# Reshaping a nanobody against a PilZ domain protein

The starting design is a 112-residue nanobody, set against a PilZ domain-containing protein from Acetobacter. All structures and binding changes here come from computation, not from the lab.

Target: MEAVALMRTRYDRPRNNQTDSLLQFDSVQPSYEHSHEGMRVRRLRGFDSRTGHFPARIGDQCRLAFSAGGVALSARGATLQDVVRVVYLVKDASKLSSCGSFASDALGANRPATTVLVVEKFDRPEIEIELELIARIPEHALSA

Starting nanobody: EVQLVESGGGLVQAGGSLRLSCVASGIEIKDNLTAWYRQPPGNERDWVATIIGSLILYADSVKGRFTVSRDNAKNTLYLQMNSLEPEDTATYYCWDLQYDIWGQGTLVTVSS

Modelled complex:
Amino acid sequence: MEAVALMRTRYDRPRNNQTDSLLQFDSVQPSYEHSHEGMRVRRLRGFDSRTGHFPARIGDQCRLAFSAGGVALSARGATLQDVVRVVYLVKDASKLSSCGSFASDALGANRPATTVLVVEKFDRPEIEIELELIARIPEHALSA
Amino acid sequence: EVQLVESGGGLVQAGGSLRLSCVASGIEIKDNLTAWYRQPPGNERDWVATIIGSLILYADSVKGRFTVSRDNAKNTLYLQMNSLEPEDTATYYCWDLQYDIWGQGTLVTVSS
């Protein structure tokens, strides 16, 4: 059963007793945790890494956030084909159709579960979308 | 093949009601984010409503007048439109995020 949550204020993530809470502290960098239950990559945001610039359109941010997600997964031996859930954090759900083609392109034949969280604001006003990816851990990554 | 087919559009007087249907095939809509959009003549597509699981979100312009529902057994999304205004005149589309597909649309004309 796919679970969907609506957040009408600042989004709130449960504190983890493990590395999850430590990875959230003072970074705009993507963060992730690795466990037998899966791999979660958080704070995926679509900006130009050379300039720090966020594109104005949510679709362009979405494309870059998925690209960053692919990079983060590959660093741990996984790919976007291992993703079992995509969490979309957005300020404006009306703009989600602008993300559809970029999400489909990035995921290829993979059709993970979808969660959407509508947030009042991000810590930077130019951010339109943030992704979290929950991926299964590939067999070779479990022994690493 | 994944397909969305809208129906139920037509001509209706201001203040009237209309119910649109979006029948999905090749996917189960209960597991997806599905949305209604509309395109007024000569304008861009505007968001109307989104359904995700049990959560439904509406555009401010339709809150209180439009109701989305889903029949999982029929794999069908509905849009009940009440208190229709001429500004609601548009082609109405359903959209699925997971497959990024649109239906062909159904025209609603609201006359004064």

Numbering runs sequentially along each chain, not by an antibody scheme. Residues are the nanobody's unless labelled as the target's.

Framework residues Y37, W47 and W102, with W95 of CDR3, sit against the target's helical S94–S97 stretch. Further along CDR3, L97 meets target Y88, Q98 and Y99 reach the target's R111–P112 loop, and D100 rests on target G100 and S101. L33 touches target V116, while I52 and L55 lie near the target's N-terminus.

Each mutant is built on and compared with the baseline, the best design so far.

## D31Y+L97H

Q: If we introduce D31Y+L97H, should we expect the binder to improve?

A: No, expect a steep decline. D31 in CDR1 only grazes target E2, while L97 leans on target Y88. The mutant has no reliable pose, so either the bulky tyrosine or the more polar histidine could be responsible.

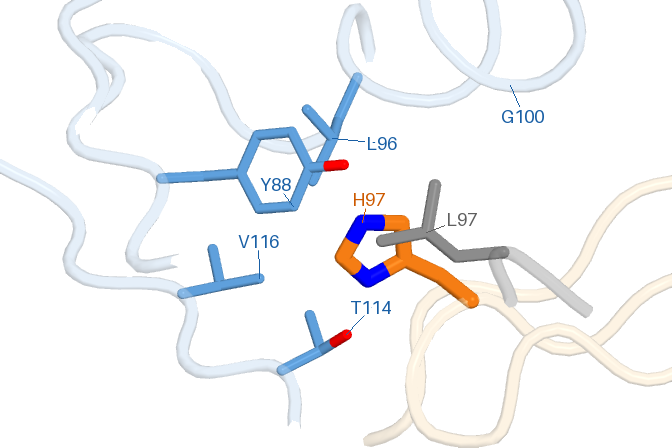
L97H near target Y88 and L96, with the old side chain gray, the new one orange and target residues blue. The close-ups each come from a single predicted structure, whose polar contacts are dashed; the description keeps to bonds found in a majority of the models.

## D31S+Q98R

Q: Suppose someone swaps in D31S+Q98R. Is that a predicted upgrade for binding?

A: Yes, an upgrade, and the new baseline. S31 trades a faint touch on target E2 for a backbone-to-backbone hydrogen bond with target A3. R98 holds the backbone of target R111 and P112, the loop glutamine already engaged, while D100 loses some packing against target S101. The credit can't be divided between the replacements.

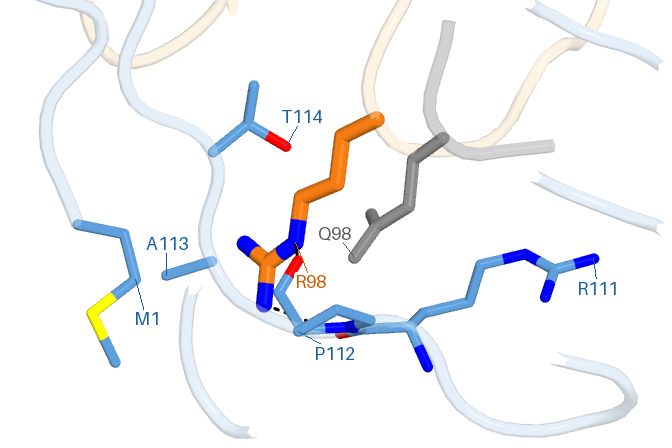
Q98R beside target R111 and P112.

## N32D+R98H

Q: How would you describe the impact of N32D+R98H on binding?

A: Negative, most likely, so the baseline stays. D32 in CDR1 brushes target T114 as well as target A3, which asparagine already grazed. H98 gives up arginine's bonds to the loop backbone, but hydrogen-bonds to target Y88, T114 and S104 and nestles against target L107 and P112. These richer contacts don't explain the decline.

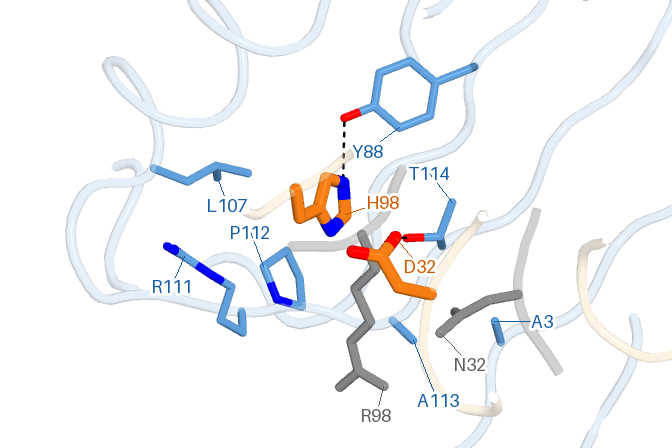
R98H and N32D among target A3, Y88, L107 and T114.

## I52S+R98H

Q: Is I52S+R98H likely to strengthen binding?

A: Yes, a large gain is predicted, and both replacements carry forward. The pose shifts. In CDR2, I52 rested on target A5, whereas S52 hydrogen-bonds to the backbone of target T114. S31 and L33 also engage that strand.

H98 settles among target V86, Y88, L107 and P112, bonding to target Y88 and T114 while still gripping the loop. A compact ring with polar nitrogens plausibly suits this partly greasy pocket. Since histidine also appeared in the previous mutant, the small serine may be what lets it pay off.

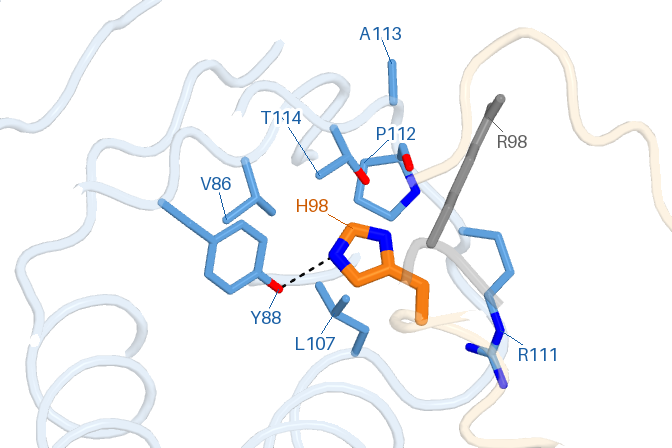
R98H among target V86, Y88, L107, P112 and T114.

## N32D

Q: Does the model have the N32D mutant binding more tightly or more loosely than the baseline?

A: More tightly, and it becomes the baseline. Asparagine only skimmed target T114, but aspartate, a good acceptor, hydrogen-bonds to it. That seemingly outweighs the loss of Y37's and S52's bonds to the target backbone and W47's contact with target A93. N32D was earlier part of a losing pair, so its value may depend on the pose.

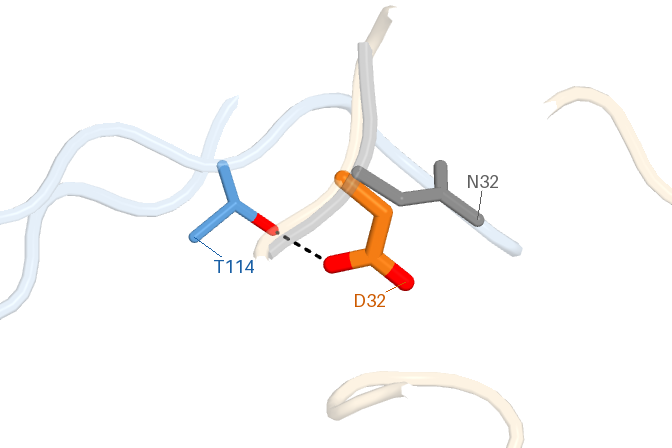
N32D next to target T114.

## L33F+Y99F

Q: True or false: with L33F+Y99F, predicted binding falls below the baseline's.

A: True, far below, with no dependable pose. L33 fits against target T114 and V116, where phenylalanine may be too bulky. Y99 lies along target R111, and its replacement removes only a hydroxyl. Neither change is tested separately here.

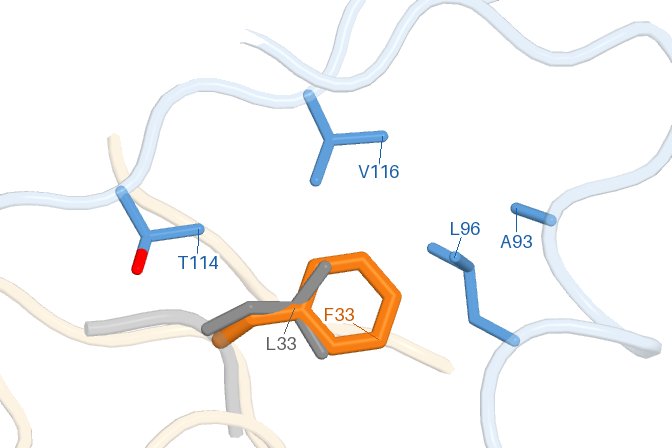
L33F near target T114 and V116.

## L33K

Q: With L33K introduced, should we expect an improvement?

A: No, expect a sharp decline. The model can't place this mutant with confidence. Lysine probably brings an unpartnered charge to the patch that leucine covers at target T114 and V116. Together with the phenylalanine result, this suggests a preference for a medium-sized, nonpolar side chain.

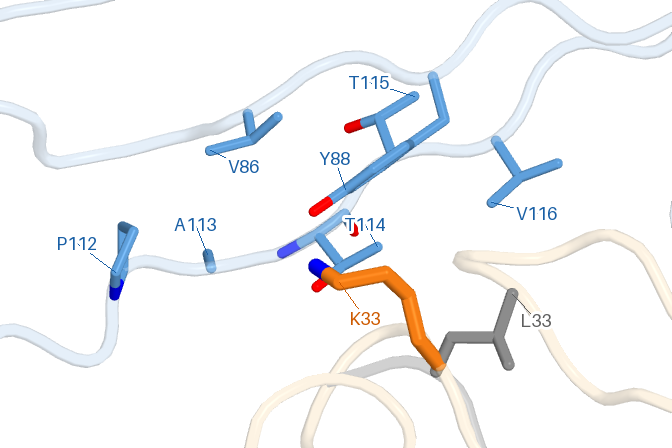
L33K, overlaid on the earlier design's pose, near target T114 and V116.

## E28D+L55I

Q: Would swapping in E28D+L55I be an upgrade for predicted binding?

A: Yes, and both join the baseline. Position 28 in CDR1 has no lasting target contact either way, and I55 in CDR2 touches target V116 just as leucine did. Elsewhere, the Y37, W47 and S52 contacts lost with N32D return. Subtly better seating may explain the gain, though neither replacement can claim it alone.

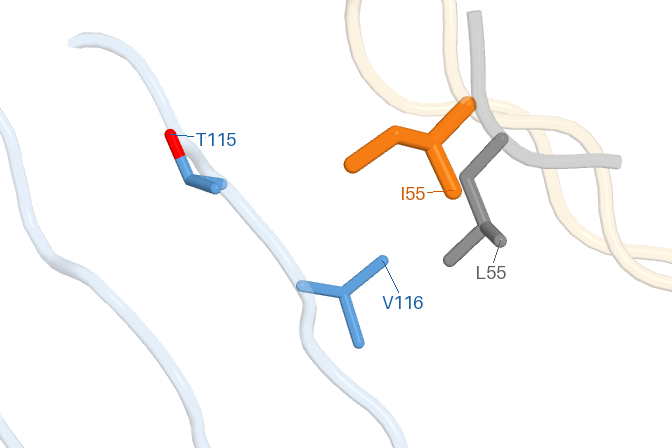
L55I beside target T115 and V116.

## L57M+D100G

Q: What impact should L57M+D100G have on binding?

A: Strongly negative, most likely, and no convincing pose emerges. L57 in CDR2 covers target V116 and V118, while D100 sits against target G100 and S101, bonding to the latter's backbone. Methionine may fit the valines less well, or glycine may strip away packing and loosen CDR3.

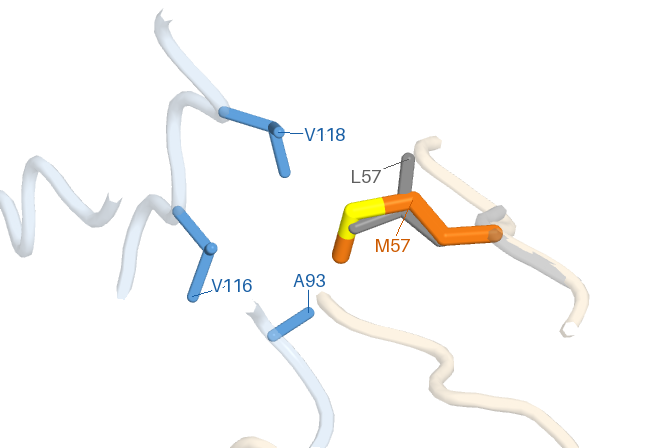
L57M near target V116 and V118.

## S31N+H98N

Q: Is S31N+H98N likely to tighten binding?

A: No, it probably weakens it. N31 keeps serine's contacts with target A113 and T114. N98 still holds the target's R111–P112 loop but loses histidine's reach to target V86, Y88, S104, L107 and T114, and L33 no longer presses on target T114. The emptied pocket is the likelier cause.

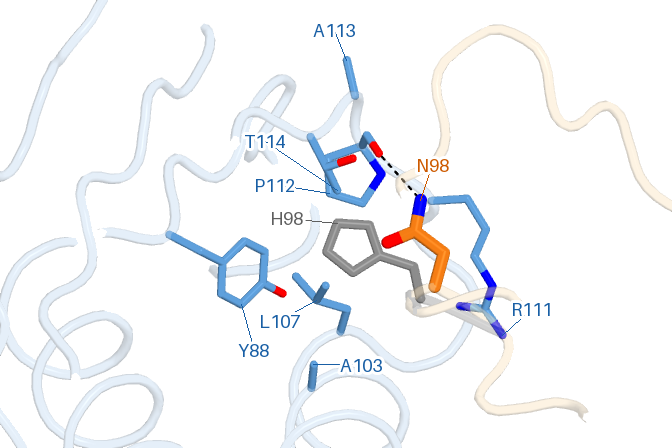
H98N among target Y88, L107, R111 and P112.

## D100N

Q: Is the D100N mutant predicted to bind more tightly or more loosely?

A: Neither; it does about as well, and the baseline keeps aspartate. Asparagine preserves the packing against target G100 and S101 but drops the hydrogen bond to the latter's backbone. Apparently neither that bond nor the charge is essential.

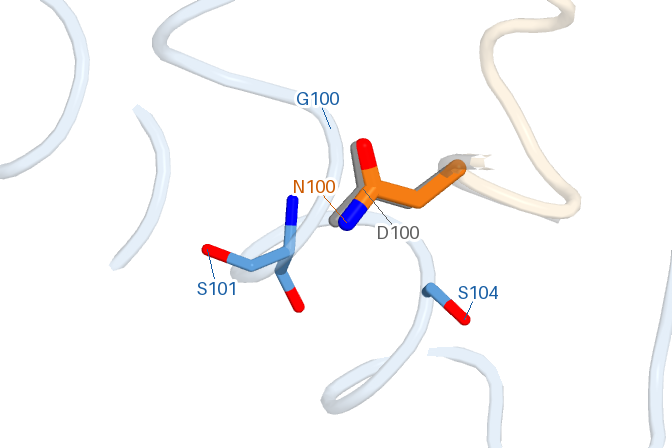
D100N beside target G100 and S101.

## L97F+Y99L

Q: True or false: with L97F+Y99L, the nanobody is no longer expected to bind as well.

A: True, by a wide margin, and its pose is uncertain. Phenylalanine may crowd the spot where L97 meets target Y88, while leucine removes the flat ring lying against target R111. Either could matter.

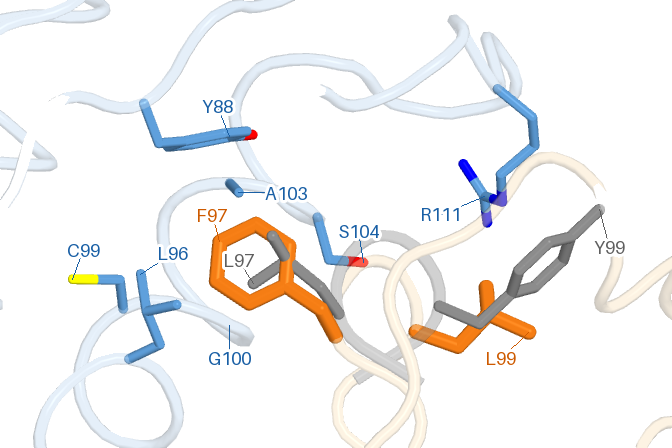
L97F and Y99L near target Y88, G100 and R111.

## S31W+W95T

Q: Should we expect S31W+W95T to improve the binder?

A: No, expect a large drop, with no trustworthy pose. S31 sits close to target A113 and pairs backbones with target T114, perhaps leaving little room for tryptophan. Threonine, meanwhile, is unlikely to cover target L96 and S97 as the broad W95 ring does.

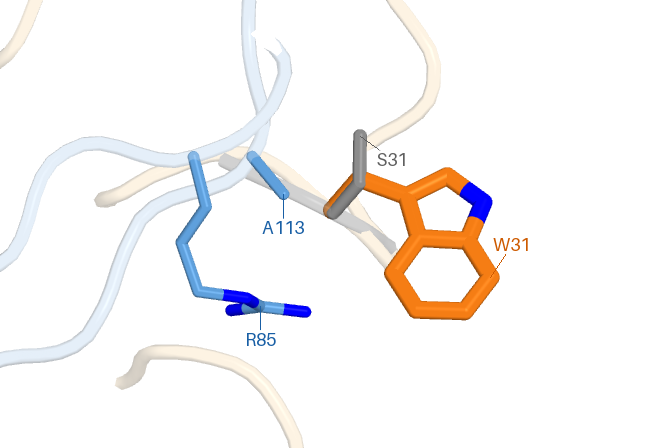
S31W, overlaid on the earlier design's pose, near target R85 and A113.

## I55L+L97F

Q: Suppose we swap in I55L+L97F. Is that a predicted upgrade?

A: No, a major downgrade, again without a settled pose. Leucine at 55 touched target V116 in earlier baselines, so suspicion falls mainly on F97, whose ring may not fit beside target Y88.

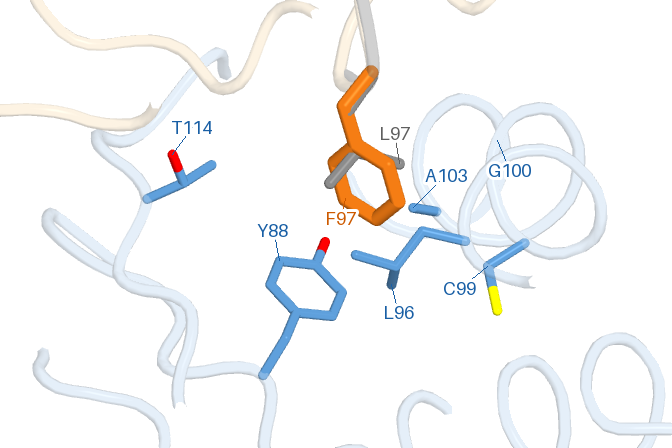
L97F among target Y88, L96, G100 and A103.

## L97Y+Y99D

Q: How is L97Y+Y99D expected to affect binding?

A: Very negatively, most likely. Y97 adds a hydrogen bond to target Y88 and reaches target C99, G100 and A103. D99 exchanges ring packing for a salt bridge with target R111. However, S31 loses target A113 and T114, and I55 leaves target V116. The attractive CDR3 contacts may come at the cost of the hold on the strand.

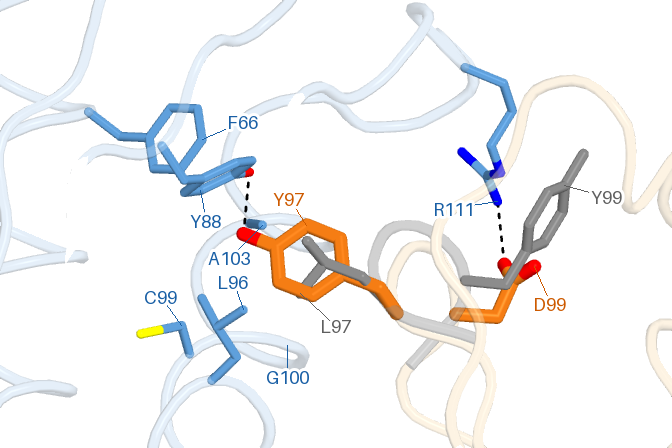
L97Y and Y99D among target Y88, C99, A103 and R111.

## Y99W

Q: Is Y99W likely to strengthen binding?

A: No, it is probably neutral, so tyrosine stays. Tryptophan lies against target R111 much as tyrosine does. Either ring seems an adequate partner for arginine.

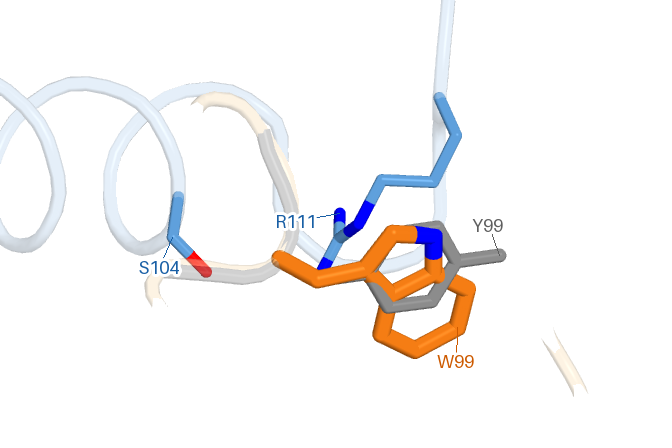
Y99W beside target S104 and R111.

## What this target wants

The best design carries E28D+D31S+N32D+I52S+L55I+Q98H. It is predicted to bind far better than the start, with a confidently modelled interface.

Final nanobody: EVQLVESGGGLVQAGGSLRLSCVASGIDIKSDLTAWYRQPPGNERDWVATISGSIILYADSVKGRFTVSRDNAKNTLYLQMNSLEPEDTATYYCWDLHYDIWGQGTLVTVSS

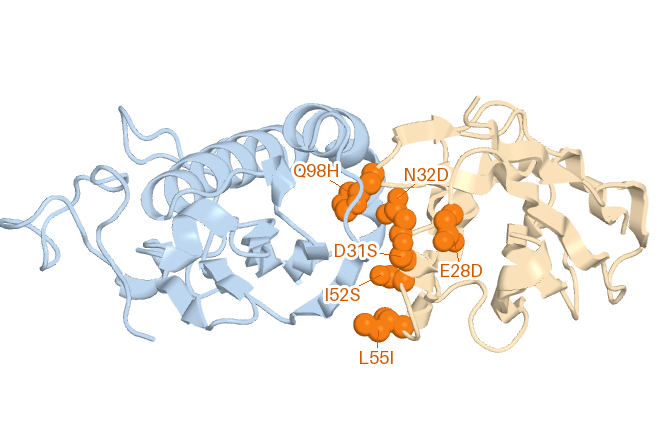
The final complex, with the target pale blue, the nanobody pale orange and side chains that differ from the start as orange spheres.

The predictions favor a close hold on the target's A113–V118 strand: backbone pairing from a small residue at 31, hydrogen bonding from aspartate at 32 and serine at 52, and branched, nonpolar side chains at 33, 55 and 57. They favor histidine at 98 for the pocket around target Y88, L107 and P112, leucine at 97, and tyrosine or tryptophan at 99 against target R111. Position 100 accepts aspartate or asparagine. Aromatic Y37, W47, W95 and W102 cover the target's helix, though only W95 was ever replaced.

The predictions argue against lysine at 33 and, less firmly because these came in pairs, against rings at 31, 33 and 97 or shrinking 95, 98 and 100. They also warn against extra local contacts that cost the nanobody its grip on the strand.